# A helical minibinder on a DNA ligase BRCT domain

The starting design is a 70-residue minibinder that lays two helices against the BRCT domain of DNA ligase from Anaplasma phagocytophilum. Every structure and outcome described here is a computer prediction, and none has been measured.

Target sequence: ETASPISGKTIVFTGVLEDMSRNEAAKYAETLGAKVGNTVTTKTDILVAGSNSGSKLDTARKLGIQVMNESEWKDLLKTVSNSE

Starting binder sequence: HHHHLSRRARRRLKRLLNRIFPRALDIVVRFARREGRRLGVSPEDMNRIELLIARMFMRVLFRFLDRVDQ

Predicted starting complex, target first:
């Protein structure tokens, strides 16, 4: 109730998003209680990968980090909007 | 309602909404925090209010985004 689904999680955004900038996505994440990182580390909980994601995606896969595409990210945000 | 907006126009409207909403949310949350401090609202109650505000903003945002895609 006092937390969102991503509260306390560390999220990295990479690549090109179609409907929002990475900075706008980061602002949504921060307002919902997440930390936004610039690099993928063992502390990263989620990588949100747009097009042309490159080496950060490879690193996330090697570390077993959850990967989301932009559609999944938007679905997560929509899930928050439906939590009454 | 079915609108025959071009793909470019739809993209521009989505970009506008995503520029507006995070800034507006930040402003409202900062104001709510200031007023909560003045009123002596507990940290737990402030967290609840801030999350409620965020959820309401996301609800409105996604209703607009869905209409743009129609």
């Amino acid at each position: 109730e006092t937390a969102s689904p991503i509260s306390g999680k560390t999220i990295v955004f990479t690549g090109v998003l179609e409907d929002m900038s990475r900075n706008e996505a980061a602002k949504y994440a921060e307002t919902l209680g997440a930390k936004v990182g610039n690099t993928v580390t063992t502390k990263t909980d989620i990588l949100v990968a747009g097009s042309n994601s490159g080496s950060k995606l490879d690193t996330a896969r090697k570390l077993g980090i959850q990967v989301m595409n932009e559609s999944e990210w938007k679905d997560l945000l929509k899930t928050v909007s439906n939590s009454e | 309602h079915h609108h025959h907006l071009s793909r470019r126009a739809r993209r521009r409207l989505k970009r506008l909404l995503n520029r507006i909403f995070p800034r507006a949310l930040d402003i409202v949350v900062r104001f709510a925090r200031r007023e909560g401090r003045r009123l002596g609202v507990s940290p737990e109650d402030m967290n609840r209010i801030e999350l409620l505000i965020a959820r309401m903003f996301m609800r409105v945002l996604f209703r607009f985004l869905d209409r743009v895609d129609q």

On the binder's first helix, Asn18, Pro22 and Leu25 follow the target from the loop at Asp19 and Met20 onto the helix bearing Tyr28 and Thr31. On the binder's second helix, Arg48 and Leu51 meet the target's N-terminal residues, while the stretch from Arg55 to Asp66 runs beside its C-terminal helix and tail. Both binder helices touch target Tyr28.

Each mutant is made from the best design so far, called the incumbent, and is compared with it.

## Beside the target's Asp19 loop

The first mutant has glycine in place of binder Asn18. The asparagine rests against target Met20 and forms hydrogen bonds with Tyr28 and the backbone of Asp19. The mutant ranks lower, and the starting design stays. No reliable placement on the target emerges for it. Glycine has no side chain to make these contacts and also tends to loosen helices, so either effect could be responsible.

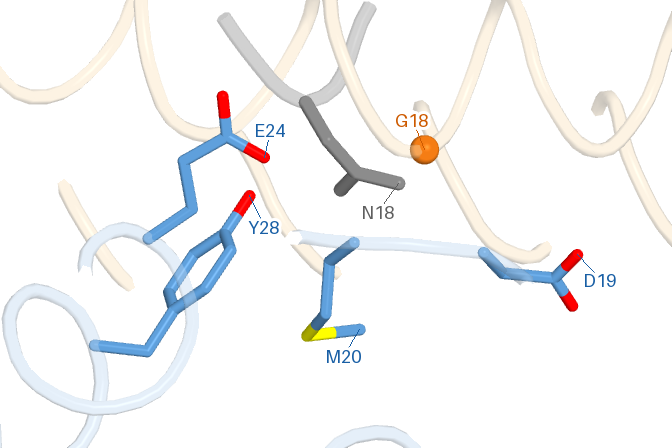
Glycine in place of binder Asn18 near target Asp19, Met20 and Tyr28, with the old side chain gray, the new residue orange and the target's residues blue. Dashes in these pictures mark polar contacts in a single prediction; some don't hold up in repeat predictions, and the text doesn't count them.

The next mutant has histidine in place of the same Asn18, between the target's loop and Tyr28. The result is a large predicted gain, and this becomes the incumbent. His18 keeps a hydrogen bond to target Tyr28 and lies against Asp19, Met20 and Tyr28, though the bond to the loop backbone is gone. Elsewhere, binder Arg23 gains a salt bridge with target Glu24. The histidine ring probably suits this spot because it offers a broad packing surface while still hydrogen bonding.

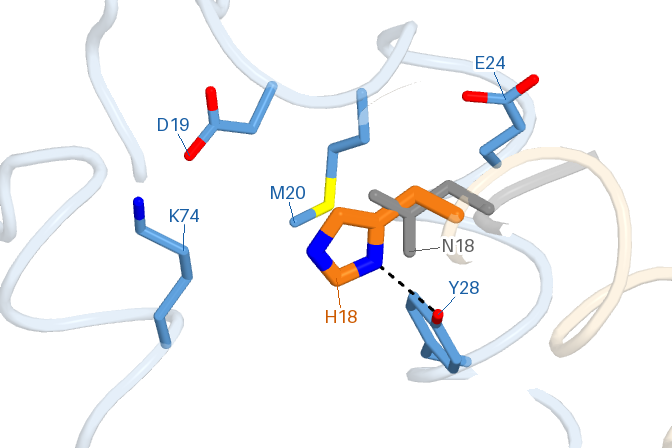
Histidine in place of binder Asn18, with target Asp19, Met20, Glu24 and Tyr28.

## Along the target's chain ends

With His18 carried forward, glutamine goes in place of binder Leu51, which nestles against target Thr2, Ala3 and Ser4. This mutant ranks far lower and is dropped. Gln51 still touches Ala3 and makes hydrogen bonds to target Ser7 and the Ser4 backbone, while neighbouring contacts rearrange. The new bonds may not repay the cost of taking a polar amide out of water and giving up leucine's nonpolar packing.

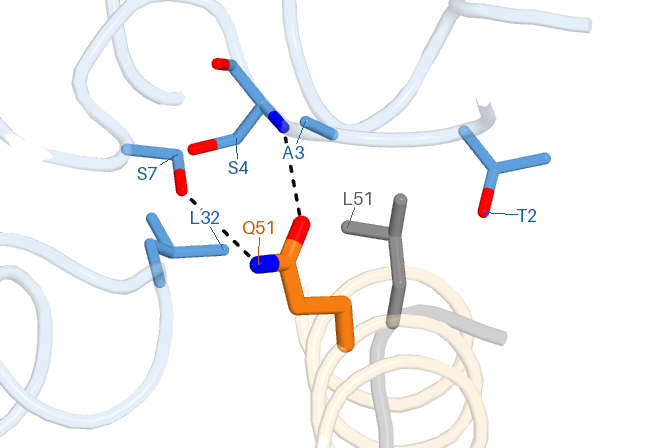
Glutamine in place of binder Leu51, with target Thr2, Ala3, Ser4 and Ser7.

Another edit puts lysine in place of binder Arg55, which leans on target Ser83. The ranking is essentially unchanged, so the incumbent stays. Lys55 only grazes the target's chain ends, including Glu1, Val80 and Glu84. Arginine's particular contact therefore seems dispensable, at least when another long, positive side chain replaces it.

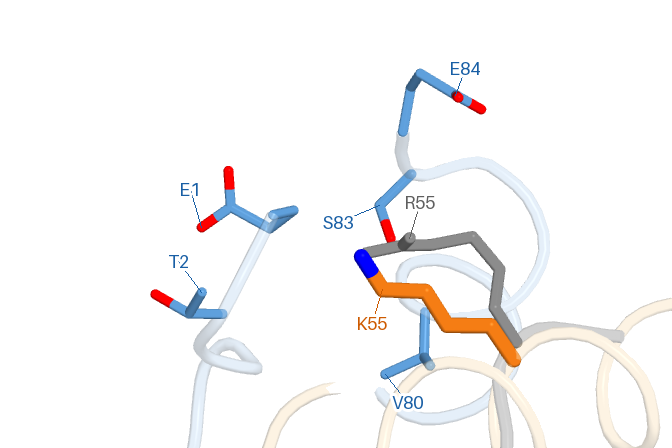
Lysine in place of binder Arg55, among target Glu1, Val80, Ser83 and Glu84.

One helical turn along, histidine goes in place of binder Arg59, which donates hydrogen bonds to the backbone of target Ser81 and Ser83. A predicted loss follows, and arginine is retained. His59 makes neither bond and scarcely reaches Ser81. Histidine is probably too short to span the distance to the target's tail.

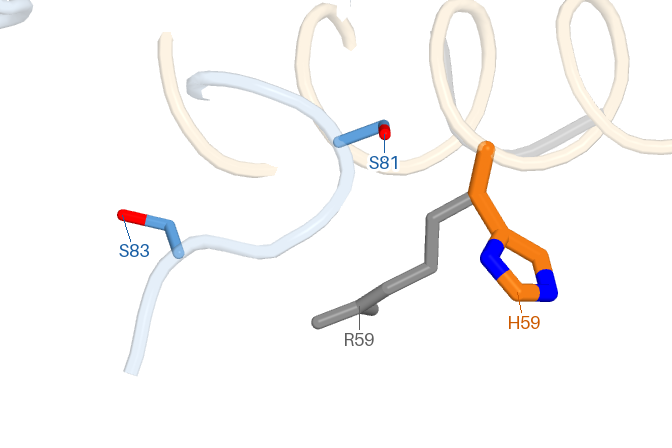
Histidine in place of binder Arg59, beside target Ser81 and Ser83.

Back at the contact with target Thr2, Ala3 and Ser4, a mutant has alanine in place of binder Leu51. It ranks lower and is set aside. Ala51 manages only a faint touch on Thr2. Taken with the glutamine result, this suggests that the site needs both bulk and nonpolar character, which leucine combines.

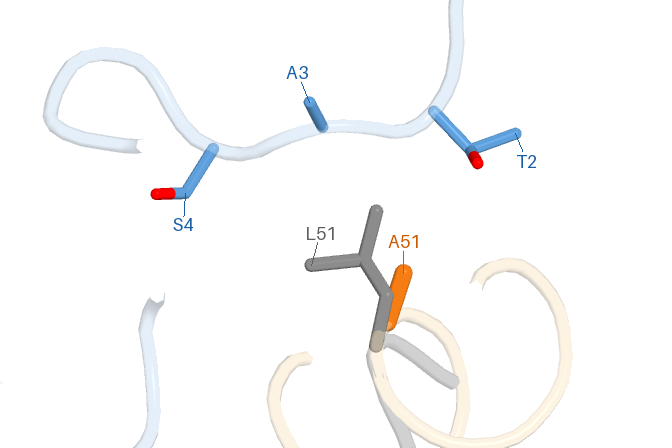
Alanine in place of binder Leu51, facing target Thr2, Ala3 and Ser4.

## Around target Tyr28 and out to the flanks

The next edit is isoleucine in place of binder Leu17, which just brushes target Tyr28. This brings a predicted loss, so leucine stays. Ile17 has no persistent contact with the target. The salt bridge from binder Arg23 to target Glu24 disappears, as it does in the two preceding mutants, but the contacts do not clearly explain the result.

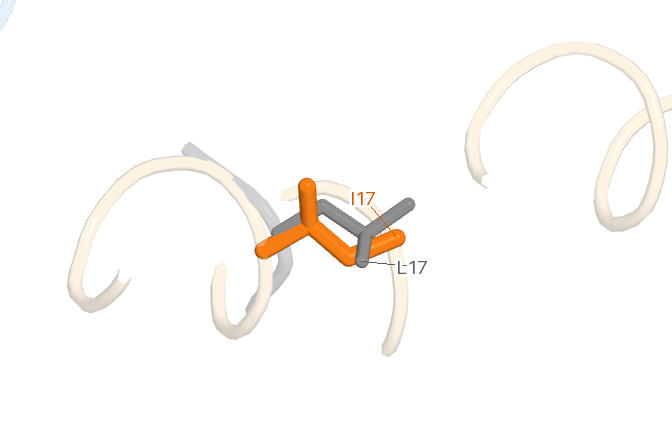
Isoleucine in place of binder Leu17, with no target residue near enough to draw.

A double mutant has tryptophan in place of binder Phe21 and lysine in place of binder Leu61. Phe21 lightly touches target Tyr28, and Leu61 packs against it. The pair ranks lower and is not kept. The binder shifts, with Lys61 forming a salt bridge to target Glu24 and a hydrogen bond to the Asp19 backbone, while Trp21 only skims Glu24 and Tyr28. Binder His18 and Pro22 both lose contact with Tyr28. Leaving the tyrosine plausibly costs more than the new polar contacts return, though neither edit can be singled out.

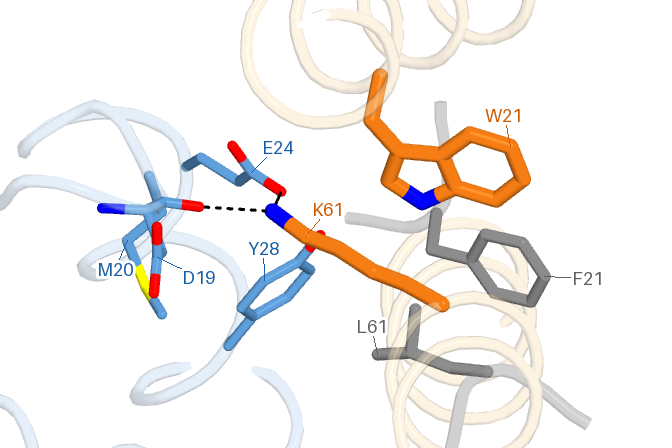
Tryptophan in place of binder Phe21 and lysine in place of Leu61, with target Asp19, Glu24 and Tyr28.

Out on the flank, lysine goes in place of binder Arg48, which in the incumbent hardly touches target Glu1. The mutant ranks about level, and the incumbent is unchanged. Lys48 finds no lasting partner. The edit preserves the charge and removes only a marginal contact, which probably explains why it matters so little.

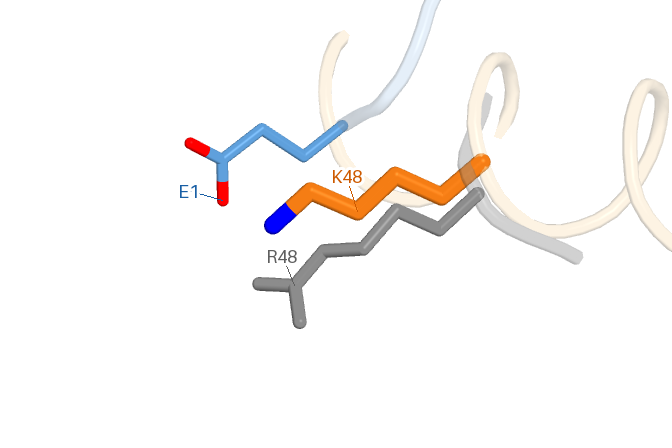
Lysine in place of binder Arg48, near target Glu1.

Next, methionine goes in place of both Pro22 and Phe62 on the binder. The proline sits against target Glu24 and Tyr28, and the phenylalanine against target Leu77 and Lys78. The predicted loss is large, and both edits are discarded. The complex cannot be modelled with confidence, so there are no new contacts to read. Methionine might crowd position 22 or replace the aromatic ring poorly at position 62, but this mutant cannot separate those possibilities.

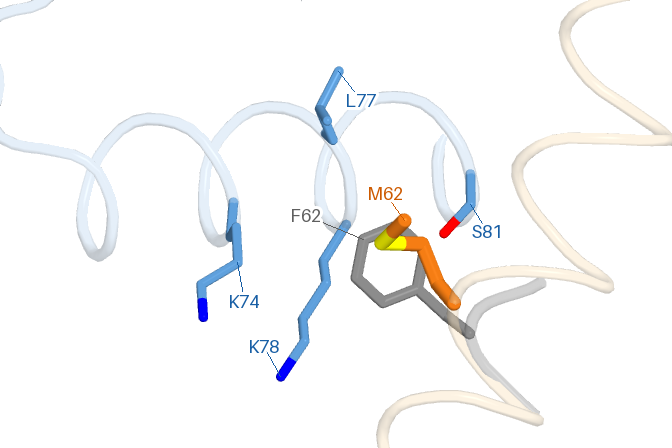
Methionine in place of binder Phe62, with target Lys74, Leu77 and Lys78.

Another pairing has alanine in place of binder Pro22, on target Glu24 and Tyr28, and threonine in place of binder Asp45, which has no regular target contact. It ranks higher, and both edits join His18 in the new incumbent. Ala22 keeps the proline's partners, while Thr45 stays clear of the target. Binder Arg11 now meets target Glu18, binder Asp26 meets target Lys27, and the His18 backbone gains a hydrogen bond with Tyr28.

Proline disrupts helical hydrogen bonding, so its removal may let the first helix settle better, although the credit cannot be divided between the edits. The bridge from binder Arg23 to target Glu24 is lost here too, which cautions against blaming the earlier losses on it.

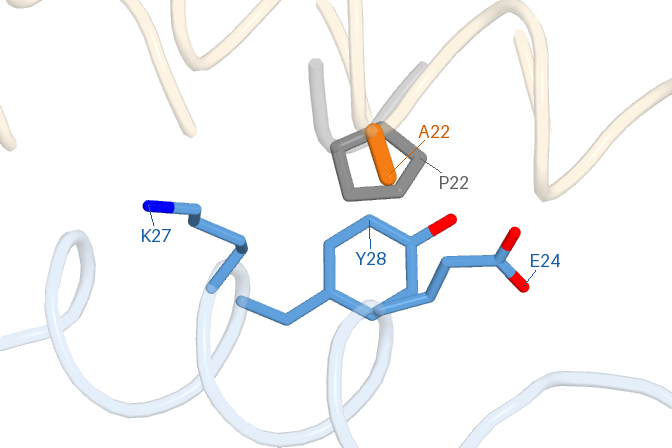
Alanine in place of binder Pro22, with target Glu24, Lys27 and Tyr28.

## Between target Tyr28 and Ser81

From this incumbent comes a mutant with lysine in place of binder Ala22 and threonine in place of binder Met58. Ala22 contacts target Glu24 and Tyr28, while Met58 spans target Tyr28, Leu77 and Ser81. It ranks far lower and is rejected, with no dependable bound arrangement. Lysine may be too large for position 22, as suspected for methionine, or the short, branched threonine may leave a gap at position 58.

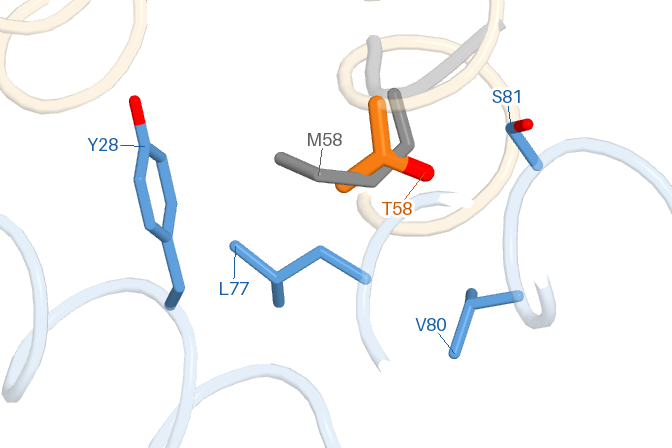
Threonine in place of binder Met58, overlaid on the incumbent's pose, with target Tyr28, Leu77, Val80 and Ser81.

The following mutant has lysine in place of binder His18 and tyrosine in place of binder Arg59. His18 engages target Asp19, Met20 and Tyr28, and Arg59 bonds to the backbone of target Ser81. The outcome is a large predicted loss, leaving the incumbent in place. The mutant's position on the target is uncertain. Flexible lysine probably cannot mimic the histidine ring, and tyrosine may miss the backbone bond, but their separate effects are unknown.

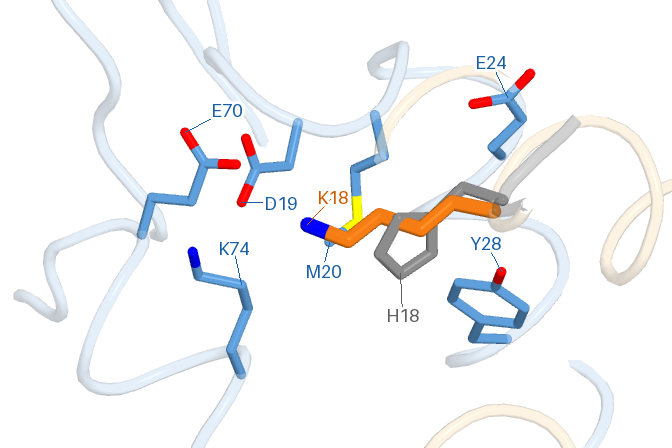
Lysine in place of binder His18, overlaid on the incumbent's pose, with target Asp19, Met20 and Tyr28.

Tyrosine then goes in place of both Met58 and Arg59 on the binder, the first lying among target Tyr28, Leu77 and Ser81 and the second bonded to the Ser81 backbone. This mutant ranks far lower and is not carried forward. Again, no trustworthy pose emerges. Rigid rings may fit poorly where flexible chains lay before. Since Tyr59 appears in both this mutant and the previous one, it could account for much of either loss.

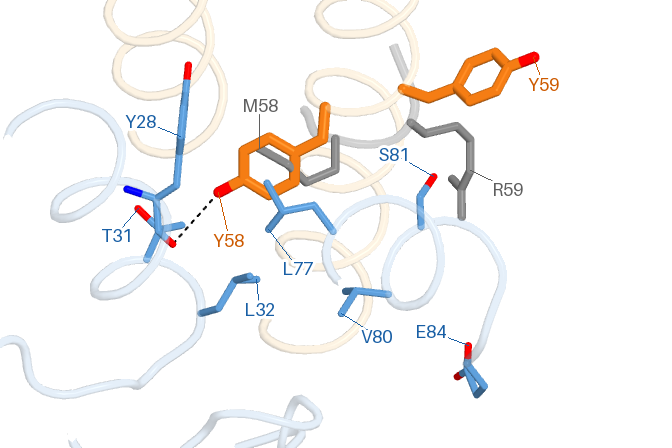
Tyrosines in place of binder Met58 and Arg59, with target Tyr28, Leu77, Val80 and Ser81.

## The margins of the second helix

One edit here puts arginine in place of binder Asn47, which has no stable contact with the target. There is no appreciable predicted change, and asparagine stays. Arg47 does reach target Thr2, but an extra touch on a probably mobile chain end appears to add little.

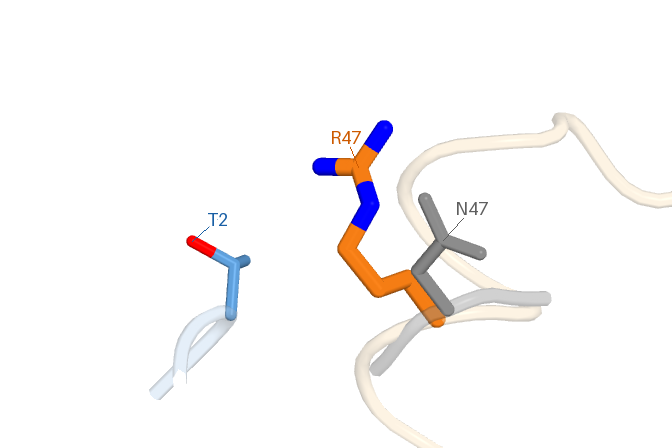
Arginine in place of binder Asn47, beside target Thr2.

Toward the other end of the helix, isoleucine goes in place of binder Leu65, which also lacks a consistent target partner. The mutant ranks alongside the incumbent and does not replace it. Ile65 stays off the target, so a similar nonpolar side chain is plausibly easy to accommodate. A salt bridge appears between binder Lys14 and target Asp19 without lifting the ranking.

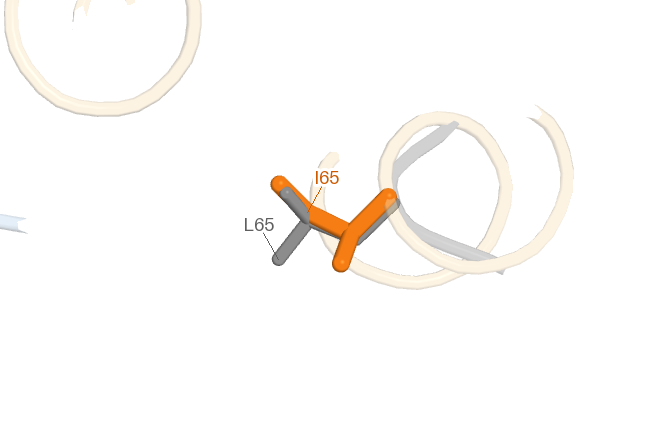
Isoleucine in place of binder Leu65, with no target residue close enough to show.

## The whole interface

The best design overall has histidine in place of Asn18, alanine in place of Pro22 and threonine in place of Asp45. It ranks far higher than the starting design, and its interface is predicted with confidence.

Final binder sequence: HHHHLSRRARRRLKRLLHRIFARALDIVVRFARREGRRLGVSPETMNRIELLIARMFMRVLFRFLDRVDQ

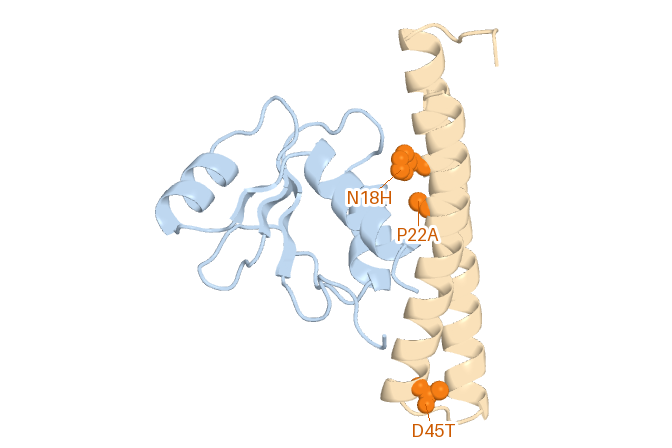
The final complex, with the target pale blue, the binder pale orange and the side chains that differ from the start as orange spheres.

The predictions favor a binder that surrounds target Tyr28 with both helices. The clearest preference is for histidine at binder position 18, where it can hydrogen bond to the tyrosine while packing against it and the Asp19 loop. A small, helix-friendly residue appears to suit position 22, flexible nonpolar methionine position 58, and phenylalanine position 62, against target Leu77 and Lys78. The evidence for those three comes only from paired edits.

At the target's chain ends, the predictions favor a sizeable nonpolar side chain such as leucine at binder position 51, and a long hydrogen-bond donor such as arginine at position 59. Modelled salt bridges line the rim, joining binder Arg11, Asp26 and Asp66 to target Glu18, Lys27 and Lys78 respectively, though no edit tests them. Binder positions 47, 48, 55 and 65 tolerate the replacements tried, whereas position 17 fares better with leucine than with isoleucine.

The predictions argue against glycine at binder position 18, a polar or tiny residue at 51, and a shorter side chain at 59. Less directly, they discourage long side chains at 22 and edits that trade packing on target Tyr28 for polar contacts elsewhere.